# Designing a nanobody against a RidA family protein

The target is a RidA family protein from the Terrabacteria group: MGTRSGDYVYVAGMRGIDPATNELADGDLERVRQSFLNMQTIAESEGATLQDAVRLVVYVTDMDAHRPLVNEVQEELWDGAMYPPRSIIEVAGLNDEDIVEVEGTFYAPAEGSS

The starting nanobody, numbered sequentially along its chain like the target: QVQLVESGGGLVQPGGSLRLSCAASGSSVSEYKMGWYRQAPGEQRESVASMLPSGLIRYADSVKGRFTISRDNAKNTVALQMNSLKPEDTAVYYCHALDLNYDDYPSYWGQGTQVTVSS

Predicted complex (target, then binder):
């Protein structure tokens, strides 16, 4: 799910799986939102927030349909903060015919590092 | 590319109202994240309000309930209705367009319009 190296946390590609049901979230926008929320959960376990992201990569299967959804979710979750550097890439396919996968790198200095 | 020209600034008493307008040319305002920013002397430029192409709106906490952003696609304009103005709202206000169709987020600014709230 994620790996720490020094002050940085690397979150693996997160799909929009609802943690309560273990199923892909229903609806394209909700699935995009859930993929970002799942990444947020990993970042928070290491003391970071989404606003601590220094890099995002987003994989989608339909750029025209999905980029606007990614943009809407980013606006929602960054809450007025500046967006991190991003690559959004259209791929031929994702696991289980999914539509979106997101990975991120976060600045998350370890508490009490000494 | 889009070009932005603000209007509607001026001097106003505390508690008064102003309506800022941003006229766009070259592209439709509906294709951008449109926003209003402000900058007082010696301060960083700060986000005041924004609207996504989808219509999703956000406001800074300091202006919620007092300011309203709106978009008129037919006139290709974005407006900021500013009510209950305070001296702290004194700043140059800028119209901003952010192109979310590109990952380097091309950004376009107007030249700004001065708002001064003073008795």
């Amino acid at each position: 799910m994620g790996t720490r190296s020094g002050d940085y946390v690397y979150v693996a590609g997160m799909r929009g799986i609802d943690p309560a049901t273990n199923e892909l979230a229903d609806g394209d926008l909700e699935r995009v939102r859930q993929s970002f929320l799942n990444m947020q959960t990993i970042a928070e376990s290491e003391g970071a927030t989404l606003q601590d992201a220094v890099r995002l990569v987003v994989y989608v299967t339909d750029m025209d349909a999905h980029r606007p959804l990614v943009n809407e979710v980013q606006e929602e979750l960054w809450d007025g903060a500046m967006y991190p550097p991003r690559s959004i890439i259209e791929v031929a396919g994702l696991n289980d015919e999914d539509i979106v996968e997101v990975e991120g790198t976060f600045y998350a200095p370890a508490e009490g590092s000494s | 590319q889009v070009q932005l020209v603000e209007s509607g600034g001026g001097l106003v008493q505390p508690g008064g109202s102003l309506r800022l307008s941003c006229a766009a040319s070259g592209s439709s305002v509906s294709e951008y994240k449109m926003g209003w920013y402000r900058q007082a002397p010696g301060e960083q430029r700060e986000s005041v309000a924004s609207m996504l192409p989808s219509g999703l709106i956000r406001y800074a906490d300091s202006v919620k309930g007092r300011f309203t952003i709106s978009r008129d696609n037919a006139k290709n304009t974005v407006a900021l209705q500013m009510n209950s103005l305070k001296p702290e709202d004194t700043a140059v206000y800028y119209c901003h367009a952010l192109d979310l169709n590109y990952d380097d987020y091309p950004s376009y600014w107007g030249q700004g319009t001065q708002v001064t709230v003073s008795s």

All structures and effects on binding described here are computed predictions, not measurements.

## Mutant 1

The starting nanobody is the first reference, replaced only when a mutant improves on it. In its CDR3, the backbone of Asn101 hydrogen-bonds to the target's Arg67. What does aspartate in place of Asn101 do to predicted binding?

Essentially nothing. The bond persists, probably because it does not depend on the side chain.

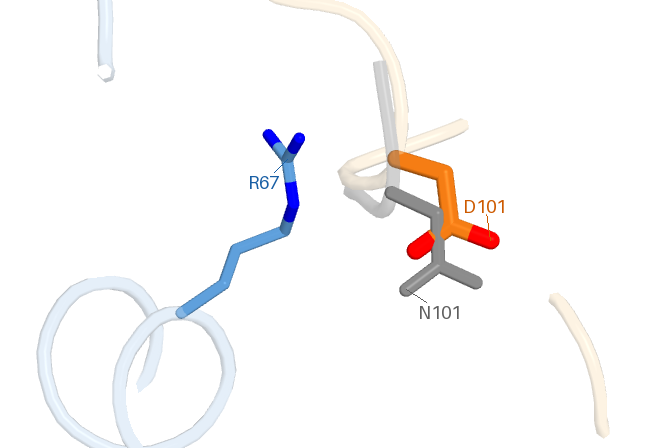
Aspartate in place of Asn101 near the target's Arg67, with the old side chain gray, the new one orange and target residues blue. The close-ups each come from a single predicted structure, whose polar contacts are dashed; the text follows the consensus of the predictions, so the two can differ.

## Mutant 2

The binder's Leu52 (CDR2) lies against the target's Glu72 and Glu75. Leu100 (CDR3) contacts target Asn71, Tyr83 and Arg86, while Asp103 forms salt bridges with target Arg67 and Arg86. Is predicted binding worse or better with lysine in place of Leu52, glutamate in place of Leu100 and leucine in place of Asp103?

Far worse, with no reliable pose. Leucine cannot form Asp103's salt bridges, though any of the substitutions could contribute.

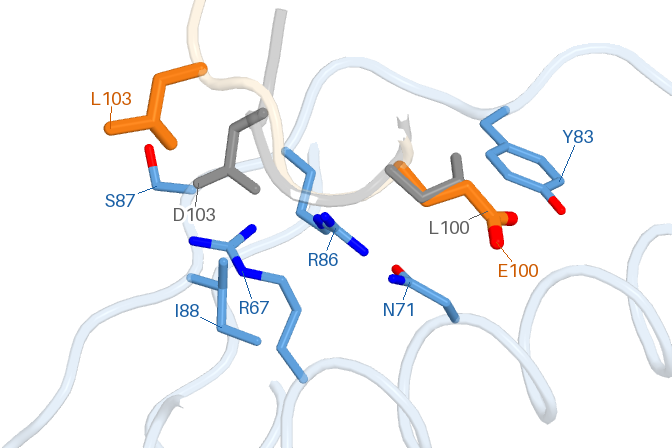
Leucine at 103 and glutamate at 100, overlaid on the earlier pose near target Arg67, Asn71, Tyr83 and Arg86.

## Mutant 3

Besides Leu52, this mutant alters CDR3's Tyr102, which grazes the target's Arg67 and Arg86, and Tyr105, which rests against target Tyr83 and Arg86. Is histidine in place of Leu52, with leucine in place of both tyrosines, likely to harm binding?

Yes, severely: the prediction finds no convincing arrangement. Losing Tyr105's ring may matter, but its effect is not isolated.

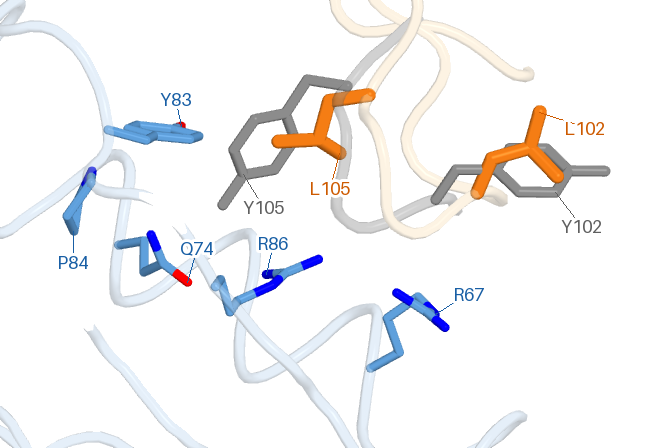
Leucines at 102 and 105, overlaid on the earlier pose near target Arg67, Tyr83 and Arg86.

## Mutant 4

Beyond its salt bridges, the binder's Asp103 touches target Ser87 and hydrogen-bonds to the backbone of target Ile88. How does threonine in place of Asp103 affect predicted binding?

It weakens. Threonine keeps only the Ser87 contact. The binder's Tyr105 gains hydrogen bonds to target Gln74 and Arg86, but these apparently cannot replace a negative charge between the arginines.

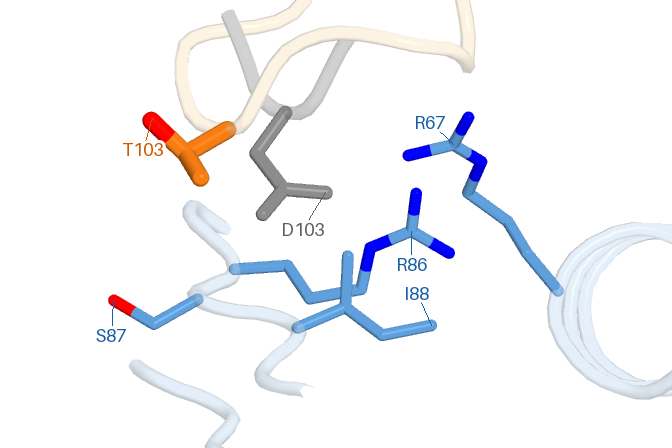
Threonine in place of Asp103 beside target Arg67, Arg86, Ser87 and Ile88.

## Mutant 5

In CDR2, Leu56 leans on the target's Glu72 and Glu75, while Leu100 and Tyr105 both meet target Tyr83. Is modelled binding worse or better with glycine in place of Leu56, phenylalanine in place of Leu100 and tryptophan in place of Tyr105?

Much worse, and the pose becomes uncertain. Larger rings might crowd the interface, while glycine removes a contacting side chain.

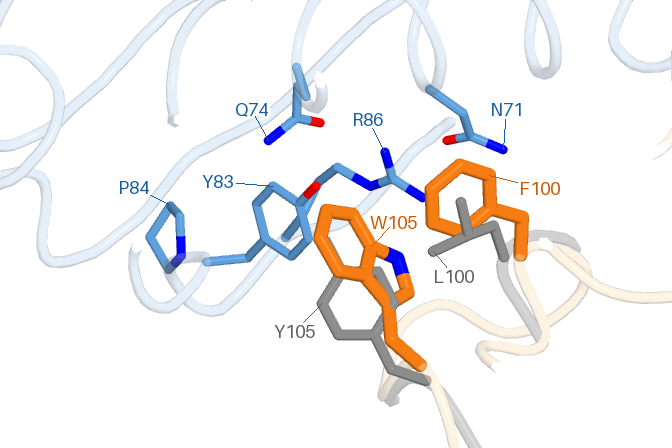
Phenylalanine at 100 and tryptophan at 105 near target Asn71, Tyr83 and Arg86.

## Mutant 6

In CDR2, Ser54 brushes the target's Glu72, and Arg58 forms a salt bridge with target Asp79. Is harm expected from glycine in place of Ser54, leucine in place of Arg58 and valine in place of Tyr105, the neighbor of target Tyr83?

Yes, great harm, leaving no trustworthy pose. A charge and an aromatic ring disappear together, and either loss could be responsible.

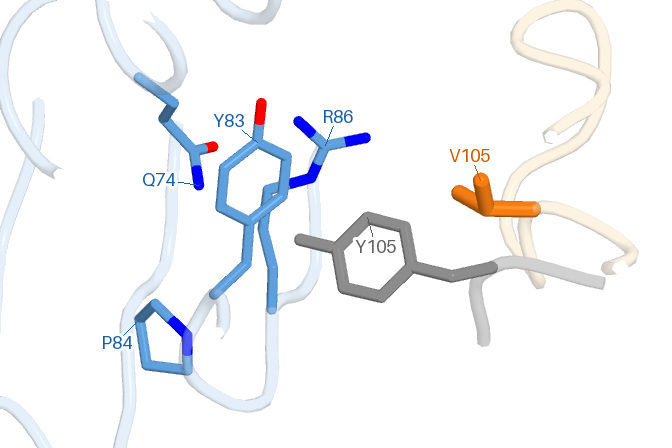
Valine in place of Tyr105, overlaid on the earlier pose near target Gln74, Tyr83 and Arg86.

## Mutant 7

The binder's Tyr102 only skims the target's Arg67 and Arg86. What follows for predicted binding from glutamate in place of Tyr102?

It becomes weaker. Glutamate finds no lasting contact, so nearby arginines do not guarantee a salt bridge. The contacts leave the decline unexplained.

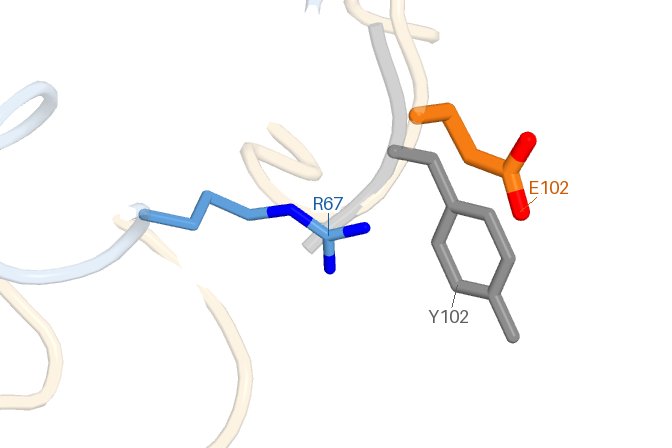
Glutamate in place of Tyr102 near target Arg67.

## Mutant 8

Leu98, in CDR3, has no steady contact with the target. Is predicted binding worse or better with arginine in place of Leu98?

Better, and this mutant becomes the reference. Arg98 forms a salt bridge with Glu75 on a target helix, the likely source of the gain. The pose also shifts: the binder's Leu52 trades target Glu75 for Glu76, Ser50 loses its bond to Glu75, and Pro53 and Ser54 engage Glu72.

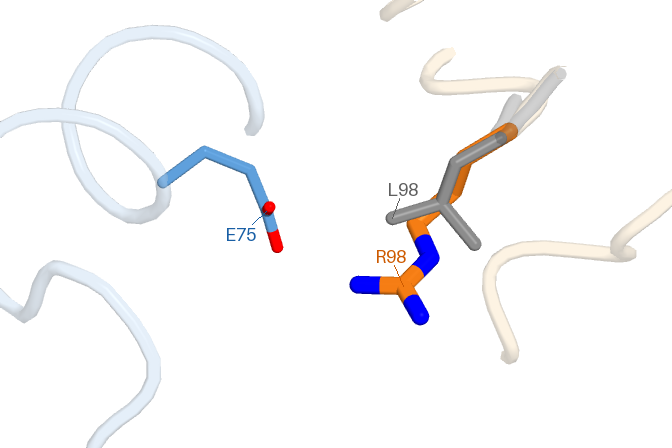
Arginine in place of Leu98 beside target Glu75, with the old binder overlaid on the new pose.

## Mutant 9

The backbone of the binder's Tyr102 now hydrogen-bonds to the target's Asn71. Is glycine in place of Tyr102 likely to hurt binding?

Yes, binding is predicted to weaken. That bond survives, and the binder's Asn101 gains a backbone bond to target Arg67, so the contacts do not account for the loss.

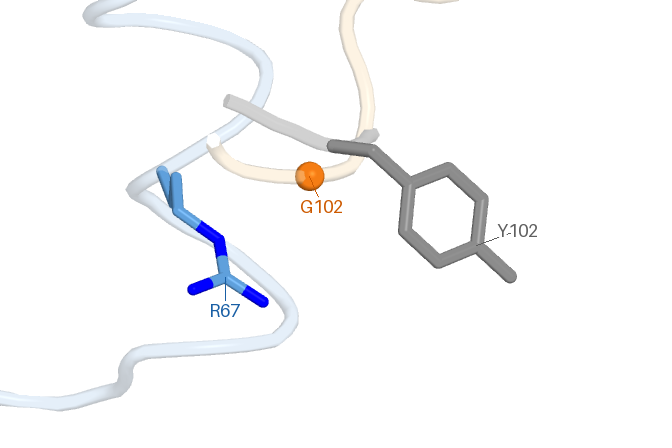
Glycine in place of Tyr102 near target Arg67.

## Mutant 10

The binder's Arg98 pairs with the target's Glu75. What consequence does lysine in place of Arg98 have for computed binding?

It strengthens, making this the reference. Lysine keeps the salt bridge and also nestles against Glu75, suggesting that its slimmer tip fits better.

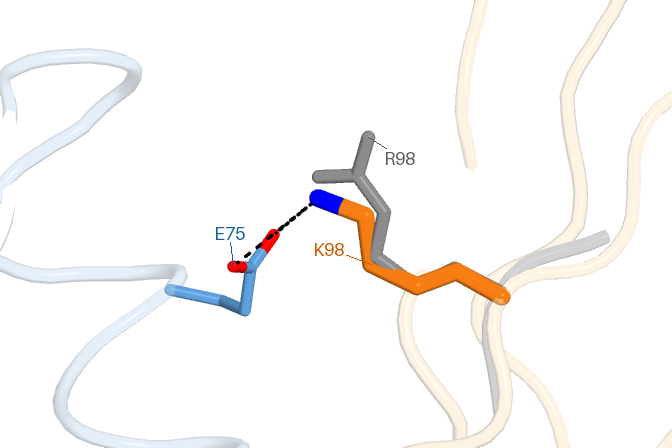
Lysine in place of Arg98 beside target Glu75.

## Mutant 11

The binder's Leu52 rests on the target's Glu72 and Glu76. Is predicted binding worse or better with phenylalanine in place of Leu52?

Neither, so leucine stays. The ring also reaches target Glu75, but extra contact alone brings no clear benefit.

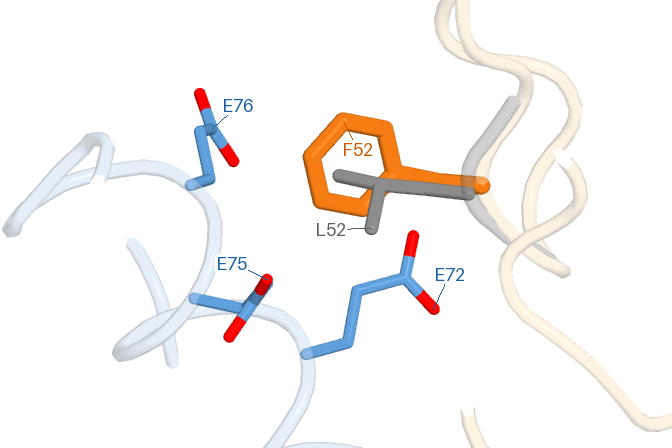
Phenylalanine in place of Leu52 beside target Glu72, Glu75 and Glu76.

## Mutant 12

Lys33, in CDR1, forms a salt bridge with the target's Glu75, while Leu52 and Leu56 both touch target Glu76. Are threonine in place of Lys33, asparagine in place of Leu52 and arginine in place of Leu56 likely to be harmful?

Yes, predicted binding falls sharply. Thr33 and Asn52 hydrogen-bond to Glu75, and Arg56 forms salt bridges with target Glu72 and Glu76. These seemingly fail to offset losing Lys33's charge and contacts made by the binder's Pro53, Ser54 and Arg58.

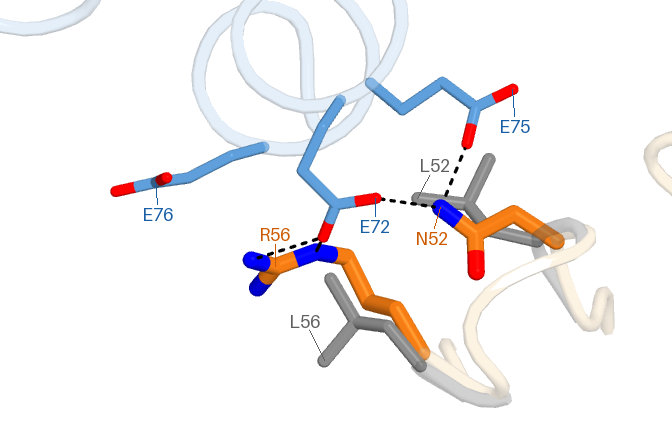
Asparagine at 52 and arginine at 56 beside target Glu72, Glu75 and Glu76, with the old binder overlaid on the new pose.

## Mutant 13

The binder's Ser54 hydrogen-bonds to target Glu72, Arg58 pairs with target Asp79, and Asp103 pairs with target Arg67 and Arg86. What happens to predicted binding with histidine in place of Ser54, isoleucine in place of Arg58 and leucine in place of Asp103?

It becomes far weaker, with no dependable pose. Removing charge pairs from both CDR2 and CDR3 is a plausible cause.

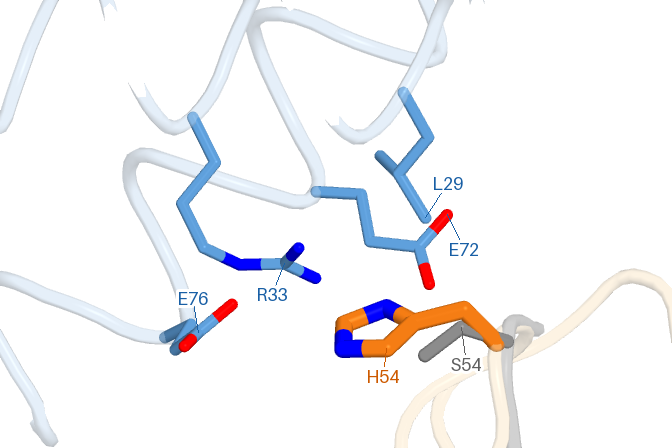
Histidine in place of Ser54 near target Leu29, Arg33, Glu72 and Glu76.

## Mutant 14

The binder's Leu100 sits against the target's Asn71, Glu72 and Glu75, with a backbone bond to Asn71. Is modelled binding worse or better with tyrosine in place of Leu100?

Far worse. Tyrosine keeps those contacts and adds target Pro68, but the binder's Asn101 loses Pro68 and Leu52 loses target Glu76. The bulkier ring may unsettle neighboring residues.

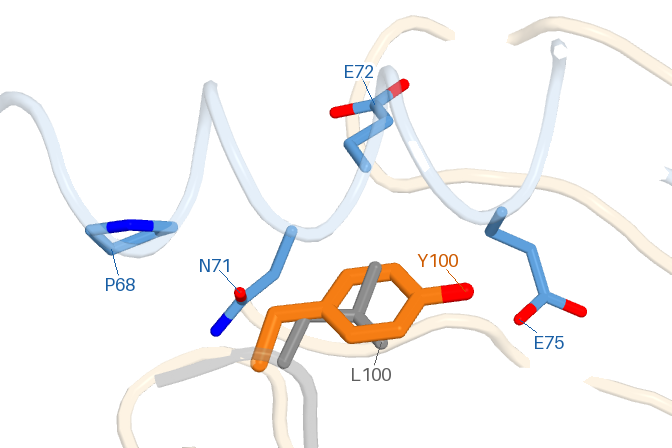
Tyrosine in place of Leu100 beside target Pro68, Asn71, Glu72 and Glu75.

## Mutant 15

The binder's Leu52 contacts target Glu72 and Glu76, Asn101 touches target Pro68, and Tyr102 grazes target Arg67 and Asn71. Are phenylalanine in place of Leu52, serine in place of Asn101 and glycine in place of Tyr102 likely to harm binding?

No, they are predicted to help, and all enter the reference. Phe52 adds target Glu75, while the backbones of Ser101 and Gly102 bond to Arg67 and Asn71 respectively. Alone, phenylalanine was neutral and glycine hurt an earlier reference, so the gain may depend on serine or on the combination.

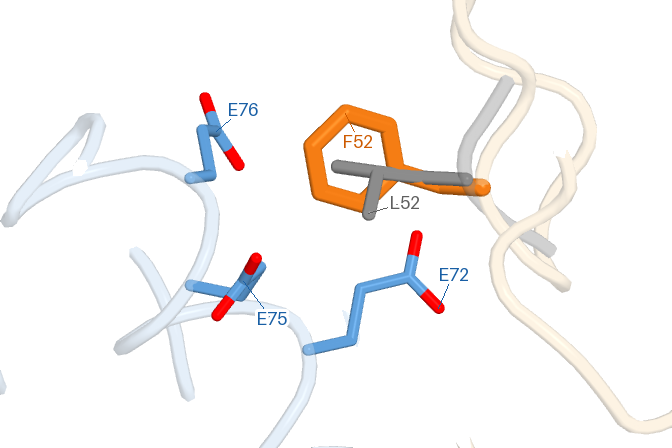
Phenylalanine in place of Leu52 beside target Glu72, Glu75 and Glu76.

## Mutant 16

The binder's Gly102 hydrogen-bonds through its backbone to target Asn71. How does glutamate in place of Gly102 change predicted binding?

It weakens. Glutamate makes only glancing contact with Asn71, and the lost bond may contribute here, although glutamate also hurt when replacing tyrosine.

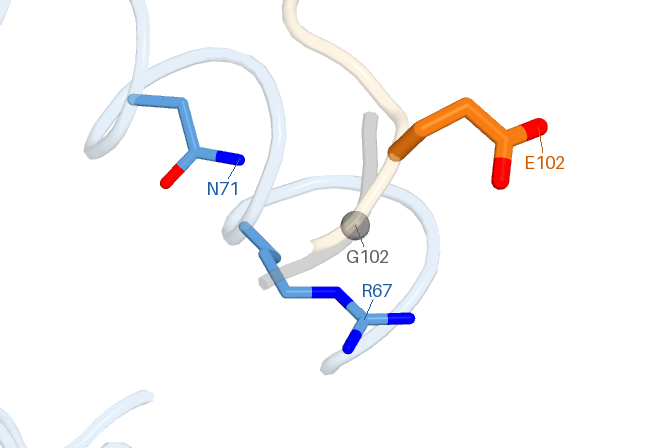
Glutamate in place of Gly102 near target Arg67 and Asn71.

## Mutant 17

The binder's Leu56 touches target Glu76, and Gly102 bonds to target Asn71. Tyr105 hydrogen-bonds to Asn71 and target Arg86 and rests against target Tyr83. Is predicted binding worse or better with alanine in place of both Leu56 and Tyr105, and glutamine in place of Gly102?

Much worse. Neither alanine holds a contact, and glutamine hardly reaches Asn71. These losses probably add up.

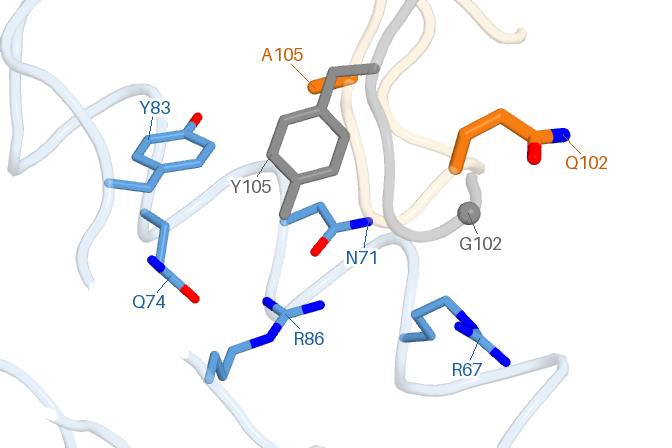
Alanine at 105 and glutamine at 102 near target Arg67, Asn71, Tyr83 and Arg86.

## What the predictions favor

Mutant 15 is the best design, carrying Phe52, Lys98, Ser101 and Gly102. Its modelled interface is confident, and its predicted binding is far better than at the start.

Its sequence is: QVQLVESGGGLVQPGGSLRLSCAASGSSVSEYKMGWYRQAPGEQRESVASMFPSGLIRYADSVKGRFTISRDNAKNTVALQMNSLKPEDTAVYYCHAKDLSGDDYPSYWGQGTQVTVSS

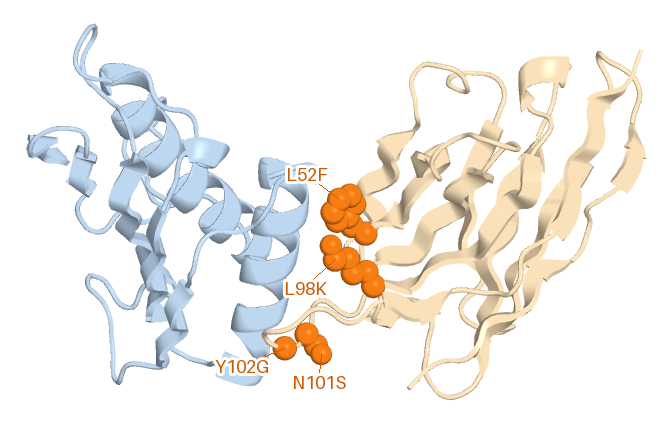
The final complex, with the target pale blue, the binder pale orange and side chains that differ from the start as orange spheres.

The predictions favor matching charges on both parts of this site. The target's acidic side takes the binder's Lys33 and Lys98 at Glu75, with lysine preferred to arginine at 98, and Arg58 at Asp79. The target's Arg67 and Arg86 call for a negative charge, supplied by Asp103.

Along the target's helix, the models favor leucine or phenylalanine at binder position 52, leucine at 56 and 100, and Ser54 bonding to target Glu72. Ser101 and Gly102 work as part of a combination, offering backbone bonds to target Arg67 and Asn71. Tyr105 provides a ring for target Tyr83 and hydrogen bonds for Asn71 and Arg86.

The predictions argue against tyrosine at 100, glutamate at 102 and removing the charge at 103. Replacing Lys33, Ser54, Leu56, Arg58 or Tyr105 also looks risky, although these were changed only alongside other residues.